# Fitting a nanobody to the helices and loops of a DUF6922 protein

The site on this DUF6922 domain-containing protein from Sphingobacteriaceae mixes aromatic rings, basic side chains and exposed backbone. A binder has to cover the rings while giving a hydrogen-bond partner to the polar groups it cuts off from water, and it has to do so across both helices and loops.

Target sequence: MIHKVSRPDLPKVLFWDFDFDRLDWHRSYRTIIERVLDKGSPSEWEEMIRFYGRENVIEALKKNITYLSDMTMEAVCKYFQLSKEMLKCYTKKQSGQGHWH

Starting nanobody: QVQLVESGGGLVQAGGSLRLACIASGRTSSIGLMAWFRQAPGKEREFVAAIVLSTGFKYYGESVKGRFTISRDNAKNTVYLQMNRLKPEDTAVYFCAATTDPGSVSFSEESMKFWGQGTQVTVSS

Here is the predicted structure of the unmutated complex.
């Protein structure tokens, strides 16, 4: 059995719109986390969390992940036991919902 | 060909703080992860902390979580270990280590490719 120590065990089909063989699994962590949260199965969420670390994924959600759909945001909050106000994507969305002055 | 040089070790009272630095030189663009290990007399080398350089993701051993912080100076090839609330059991030689491919490593000493010479930290009670 050959171990691929440099990447998570995630299927190519999840990344159909990328050049899968050229993905940099570390530098592209924002894109990969967003895709897995949006499109991944529960086991794929767990594999992504295993690869990056739970605390690192939570930190990315707080500081670096700037967009999630409303449905994905709710799922993330339930899964990680976070409030929406802790998420960067939520606070950025709220600042963009400013007044029409 | 990467060289790692530690600094900042010394004697400190229990409850005190100390900041270690590790400066990398040579072919540093090949480094994907930098880490700290420690070895107390008569014990095996133990993982302390790691940082993946492309992501900034940080990892800690259970015995130091919440007390130690690893960080990187983006302007320099330098990684720091901030050690707070030091205990006598933190007394050890602290080694900087690095590897090219962070992958899904277990942060074992066997997965590291480059090592510093170590710096002594002594915590008096």

Nothing here has been assayed: all structures and effects on binding are a model's predictions. Residues are numbered sequentially along each chain, without an antibody numbering scheme.

In the starting design, the binder's CDR2 makes most of the contacts. Val52 rests against target His26, Ser54 against Arg27, and Thr55 against His26 and Tyr29. Phe57 meets target Tyr29, Tyr52 and Asn56, while the Lys58 backbone hydrogen-bonds to Asn56. Tyr59 lies against target Tyr52 and bonds to its backbone. In CDR3, Pro102 touches target His26, and Ser104 pairs backbone to backbone with target Val5. Each design is built on, and compared with, the best one so far, called the baseline.

## V105T

V105T is predicted to be harmless, faring about the same as the start. Binder Val105, in CDR3, has no lasting contact, whereas the similarly shaped threonine lies against target Phe51. That contact alone brings no clear benefit, and the baseline stays as it is.

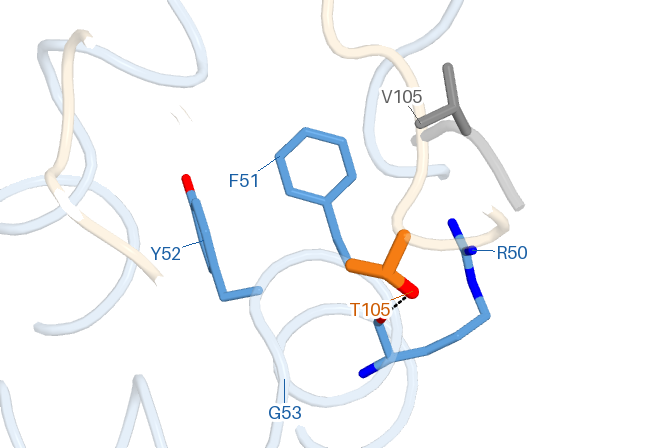
V105T near target Arg50, Phe51 and Tyr52, with the old binder overlaid on the new pose, the old side chain in gray, the new one in orange and target residues in blue. These views use one predicted model apiece and draw its polar contacts as dashes; a bond that most other predictions lack is treated as absent in the text.

## D101L

With D101L, the modelled interface deteriorates. Binder Asp101 has no steady partner, but leucine reaches target His26 and the pose shifts. Binder Val105 and Phe107 gain backbone hydrogen bonds to target Val5 and His3 respectively, and Phe107 also leans on His3, while binder Pro102 loses His26. The new contacts apparently do not repay the rearrangement or the loss of aspartate, and leucine is not kept.

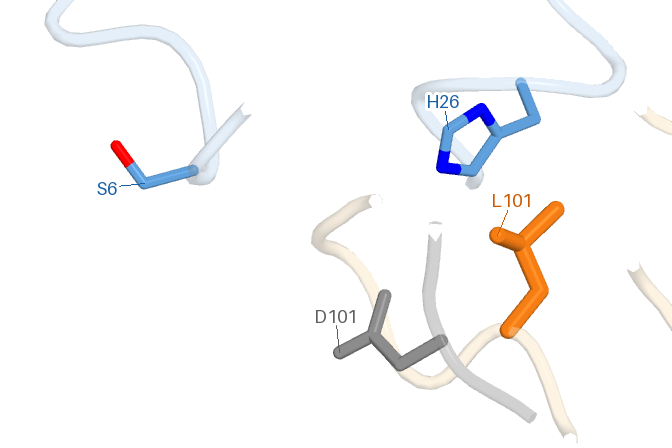
D101L beside target Ser6 and His26.

## D101I

D101I is predicted to be harmful. Neither aspartate nor isoleucine holds a target contact, so contacts do not explain the result. Since both hydrophobic replacements fare worse, Asp101 may help by shaping CDR3 or keeping it solvated, and it stays.

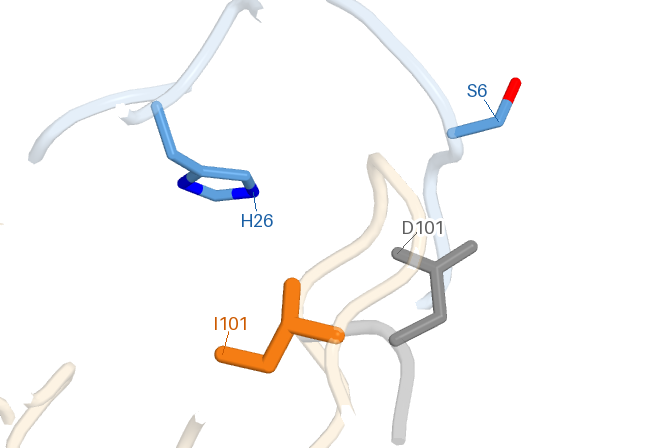
D101I with target Ser6 and His26.

## T55K+Y59E+G103L

By the model, T55K+Y59E+G103L is far less likely to bind. The variant cannot be placed reliably, so only the old contacts offer clues. It replaces the threonine against target His26 and Tyr29, the tyrosine bonded to target Tyr52, and a glycine that grazes target Val5, Ser6 and His26. Losing the ring and hydroxyl of Tyr59 is one plausible cost, but the three effects cannot be separated.

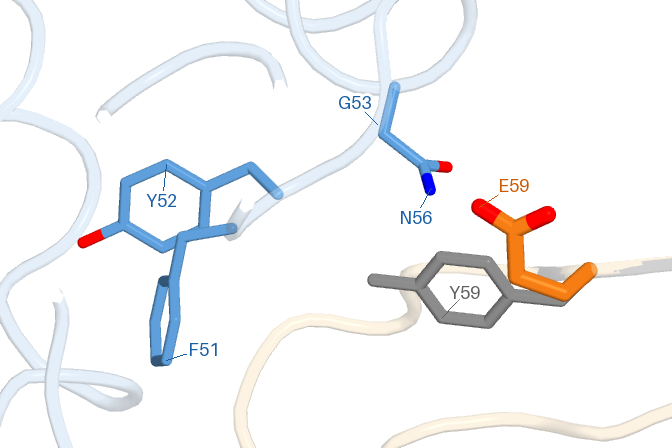
Y59E near target Phe51, Tyr52 and Asn56, with the variant overlaid on the earlier pose.

## V52I+T55N+V105T

The modelled interface improves with V52I+T55N+V105T. Binder Ile52 keeps the contact with target His26 using a slightly larger side chain. Asn55 still lies against target His26 and Tyr29 and adds a hydrogen bond to the His26 backbone. Thr105 rests on target Phe51 and bonds to its backbone, where valine had no steady contact.

Small polar side chains may suit these spots because they satisfy backbone groups without adding charge. V105T alone is neutral, so the gain probably needs at least one CDR2 substitution, perhaps acting with the threonine. All three enter the new baseline.

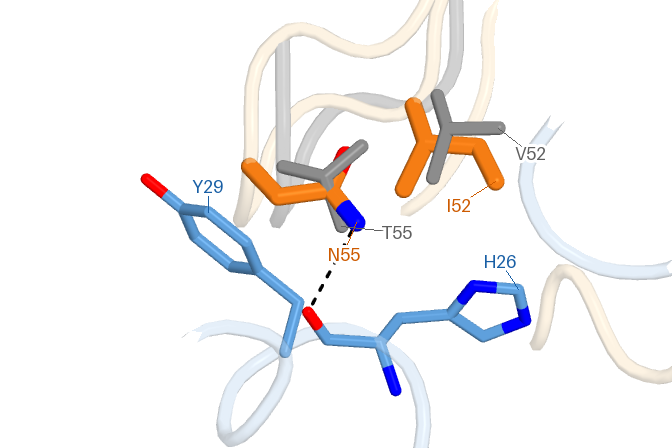
T55N and V52I beside target His26 and Tyr29.

## S54T+F57N+K58Q

S54T+F57N+K58Q is predicted to be very harmful, and yields no dependable pose. In the baseline, binder Ser54 touches target Arg27, and Phe57 sits among target Tyr29, Tyr52, Asn56 and Ala60. Lys58 bonds to target Asn56 through its backbone, which glutamine could in principle also do. Suspicion therefore falls on exchanging a broad ring for a small amide, though this design does not isolate it.

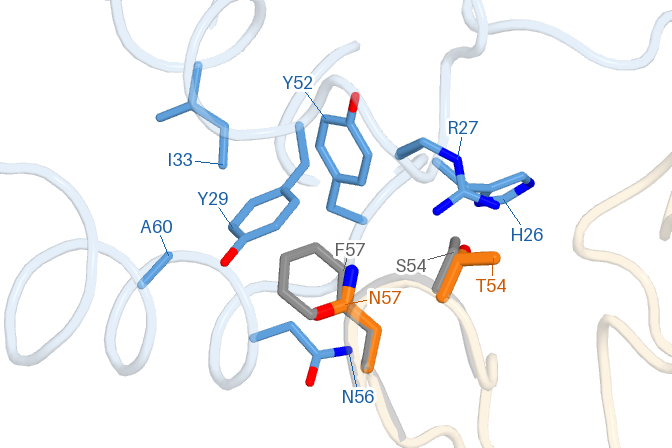
F57N and S54T overlaid on the earlier pose, near target Arg27, Tyr29, Tyr52 and Asn56.

## F57Y

F57Y alone makes binding far less likely, by the model, which no longer settles on a pose. Tyrosine adds only a hydroxyl to the ring that meets target Tyr29, Tyr52, Asn56 and Ala60. The likely reading is a snug, largely nonpolar pocket that lacks either room or a partner for that hydroxyl. Being aromatic is not enough here.

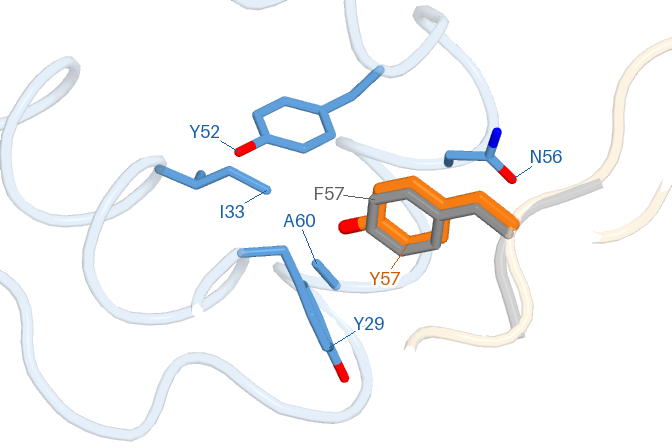
F57Y among target Tyr29, Ile33, Tyr52, Asn56 and Ala60.

## N55F+F57L+S104Y

With N55F+F57L+S104Y, the modelled interface deteriorates sharply and the binder's placement becomes uncertain. Phenylalanine cannot make the side-chain bond from Asn55 to target His26. Leucine keeps position 57 hydrophobic but gives up the flat ring, and tyrosine adds bulk where Ser104 only brushes target Lys4, Val5 and Ser6. Any of these could contribute.

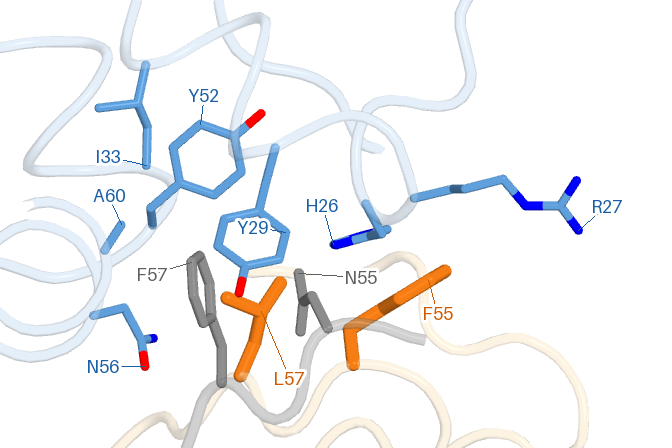
F57L and N55F with target His26, Tyr29, Tyr52 and Asn56.

## S54M+F57N+K58Q

The model finds S54M+F57N+K58Q much less likely to bind and offers no trustworthy complex. Methionine now replaces the serine beside target Arg27, and the result matches the threonine version. The shared F57N+K58Q pair is the simplest explanation, although both replacements of Ser54 could be harmful too.

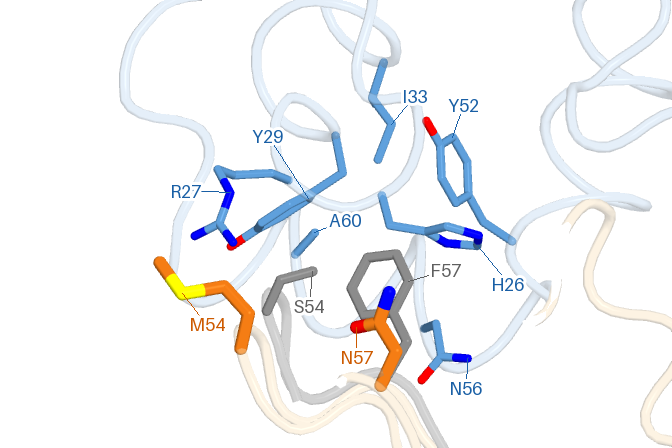
S54M and F57N overlaid on the earlier pose, near target Arg27, Tyr29, Tyr52 and Asn56.

## S54E

S54E is predicted to be harmful. Glutamate turns the serine's simple contact with target Arg27 into a salt bridge, but two CDR3 hydrogen bonds disappear: one from the Gly103 backbone to target His26, the other from Thr105 to the target Phe51 backbone. Accommodating the longer side chain may nudge the binder enough to cost more than the charge pair returns. Ser54 stays.

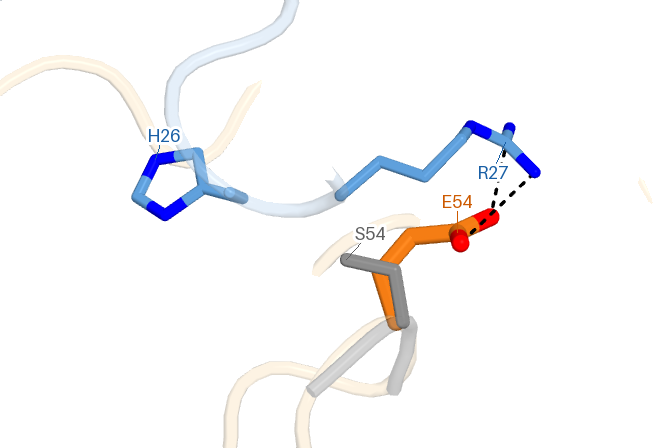
S54E beside target His26 and Arg27.

## G103R

G103R causes the modelled interface to deteriorate. In place of the glycine's backbone bond to target His26, arginine lies along target His3, bonds to its backbone, and pairs its own backbone with target Ser6. Binder Thr105 loses its bond to target Phe51. As with D101L, added contacts near the target's N-terminus accompany a poorer result, perhaps because they draw CDR3 out of a better position.

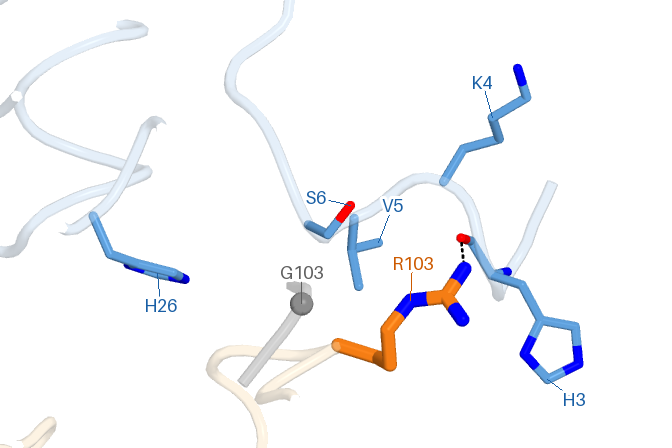
G103R with target His3, Lys4, Val5, Ser6 and His26.

## N55H+T105Q+S106Y

N55H+T105Q+S106Y is predicted to do severe harm. Binder His55 still touches target His26 and Tyr29 and hydrogen-bonds to His26, though the asparagine's bond to that residue's backbone is gone. Gln105 loses both the bond and the contact with target Phe51, and Tyr106 finds no steady partner where serine skimmed target Lys4. The lost bonds to target backbone may matter, but no single substitution can be blamed.

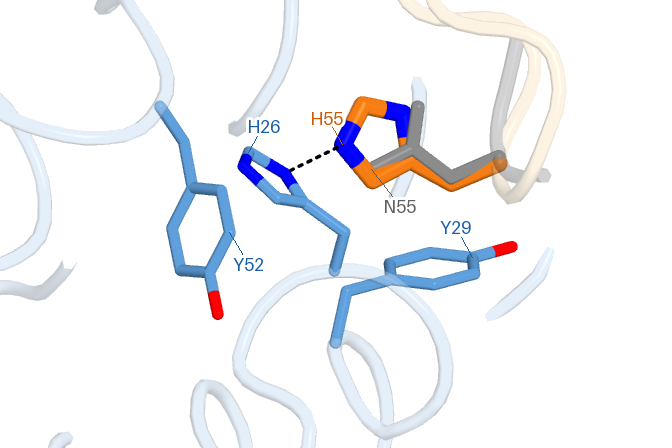
N55H near target His26, Tyr29 and Tyr52.

## G103N

G103N is predicted to be helpful and joins the baseline. Asparagine gives up the glycine's backbone bond to target His26 and only grazes target Lys4 and Val5. Meanwhile, the hydrogen bond to the target Phe51 backbone passes from binder Thr105 to Ser104, with Thr105 still resting on Phe51.

The asparagine's own contacts do not explain the gain. Less flexible than glycine and shorter than arginine, it may favor a loop shape that presents Ser104 to the target.

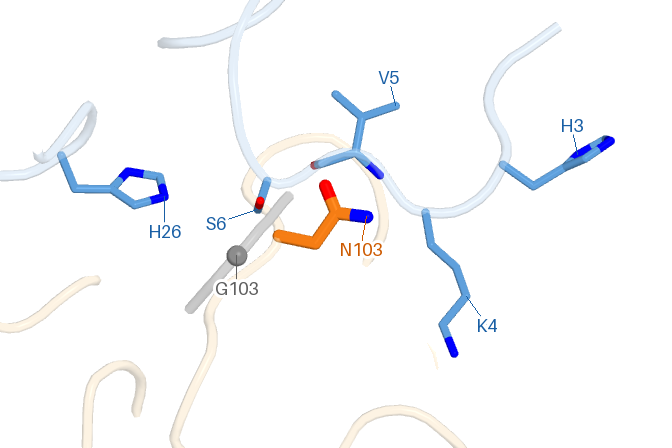
G103N with target His3, Lys4, Val5, Ser6 and His26.

## I52V+Y59R+P102T

By the model, I52V+Y59R+P102T is far less likely to bind than the new baseline, and no clear pose emerges. Valine at binder position 52 already reached target His26 in the starting design, and Pro102 now only brushes target Ser6 and His26. Removing the fit and hydrogen bond of Tyr59 against target Tyr52 seems the likelier cause, although losing proline could also loosen CDR3.

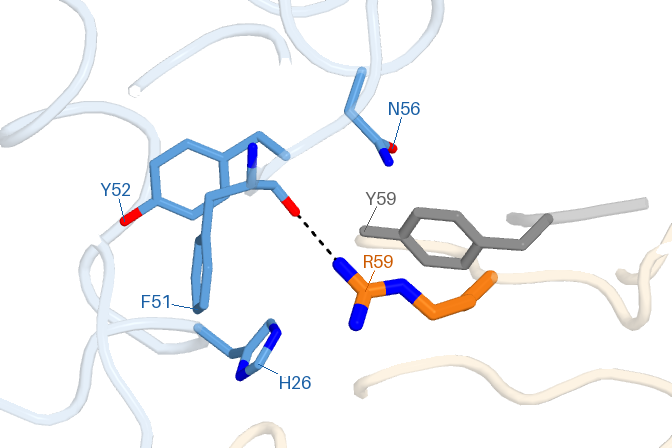
Y59R near target His26, Phe51, Tyr52 and Asn56.

## I52L+F57S+T105V

The modelled interface deteriorates greatly with I52L+F57S+T105V, leaving the binder without a credible position. Leucine changes the branching against target His26, serine removes the ring that meets target Tyr29, Tyr52 and Asn56, and valine removes a hydroxyl beside target Phe51. F57S fits the known sensitivity of that position, but its share is not isolated.

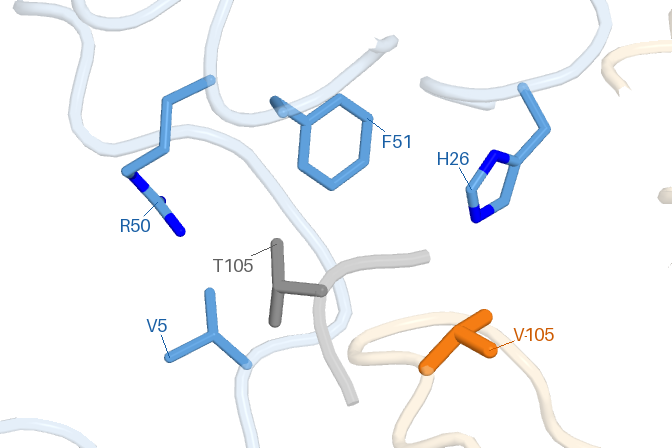
T105V overlaid on the earlier pose, near target Val5, His26, Arg50 and Phe51.

## T105E

T105E makes binding less likely, by the model. Glutamate leaves target Phe51, lies against target Val5 and forms a backbone-to-backbone bond with target Lys4. Glutamine at this position also lost Phe51, suggesting that long polar side chains fit there less well than compact threonine. The baseline keeps Thr105.

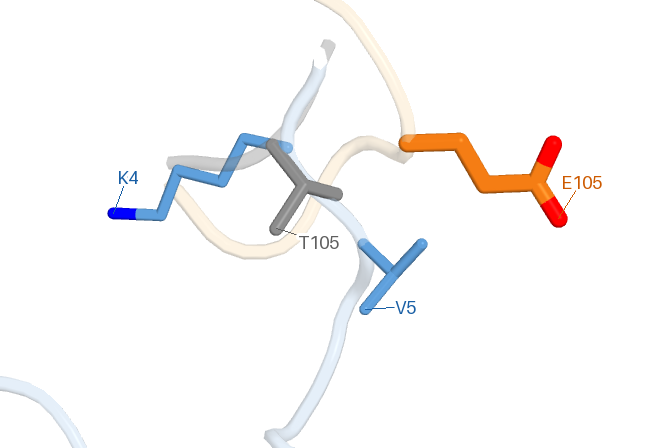
T105E beside target Lys4 and Val5, with the old binder overlaid on the new pose.

## S54Q+F57N+P102L

S54Q+F57N+P102L is predicted to be very harmful, and the complex cannot be modelled with confidence. It lengthens the side chain against target Arg27, takes the ring away from target Tyr29, Tyr52 and Asn56, and replaces the proline near target Ser6 and His26. The result agrees with the other F57N designs, each of which also carries further substitutions.

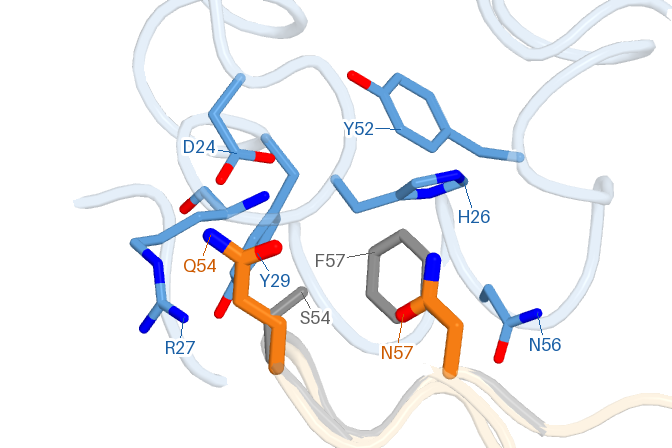
F57N and S54Q overlaid on the earlier pose, near target Arg27, Tyr29, Tyr52 and Asn56.

## V52I+T55N+G103N+V105T

The best design overall carries V52I+T55N+G103N+V105T. By the model, it is far more likely to bind than the start, though confidence in its predicted interface is only moderate.

Final nanobody: QVQLVESGGGLVQAGGSLRLACIASGRTSSIGLMAWFRQAPGKEREFVAAIILSNGFKYYGESVKGRFTISRDNAKNTVYLQMNRLKPEDTAVYFCAATTDPNSTSFSEESMKFWGQGTQVTVSS

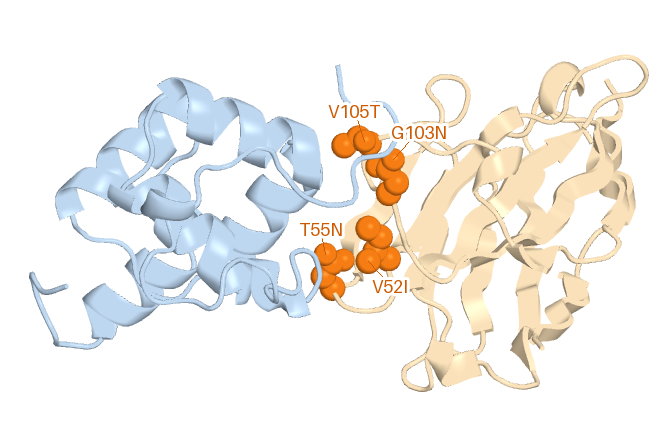
The whole final complex, with the target in pale blue, the binder in pale orange and the side chains that differ from the start as orange spheres.

## What the target wants from a binder

The predictions favor an interface carried by CDR2, with binder Phe57 among target Tyr29, Tyr52 and Asn56, and binder Tyr59 against target Tyr52 and bonded to its backbone. Every design that replaces either fares far worse, although only position 57 is tested alone. Around these rings, the favored binder has an aliphatic Ile52 on target His26, an Asn55 amide bonded to the His26 backbone, a small Ser54 beside target Arg27, and the Lys58 backbone bonded to target Asn56.

In CDR3, the predictions favor compact polar residues: Asn103, with Ser104 bonding to the backbone of target Phe51 and Thr105 resting against that residue. They argue against hydrophobic replacements for Asp101, long charged side chains at binder positions 54, 103 and 105, and even an added hydroxyl on Phe57. A new salt bridge or a closer hold on the target's N-terminus is a poor predicted trade when it displaces contacts with target His26 or Phe51.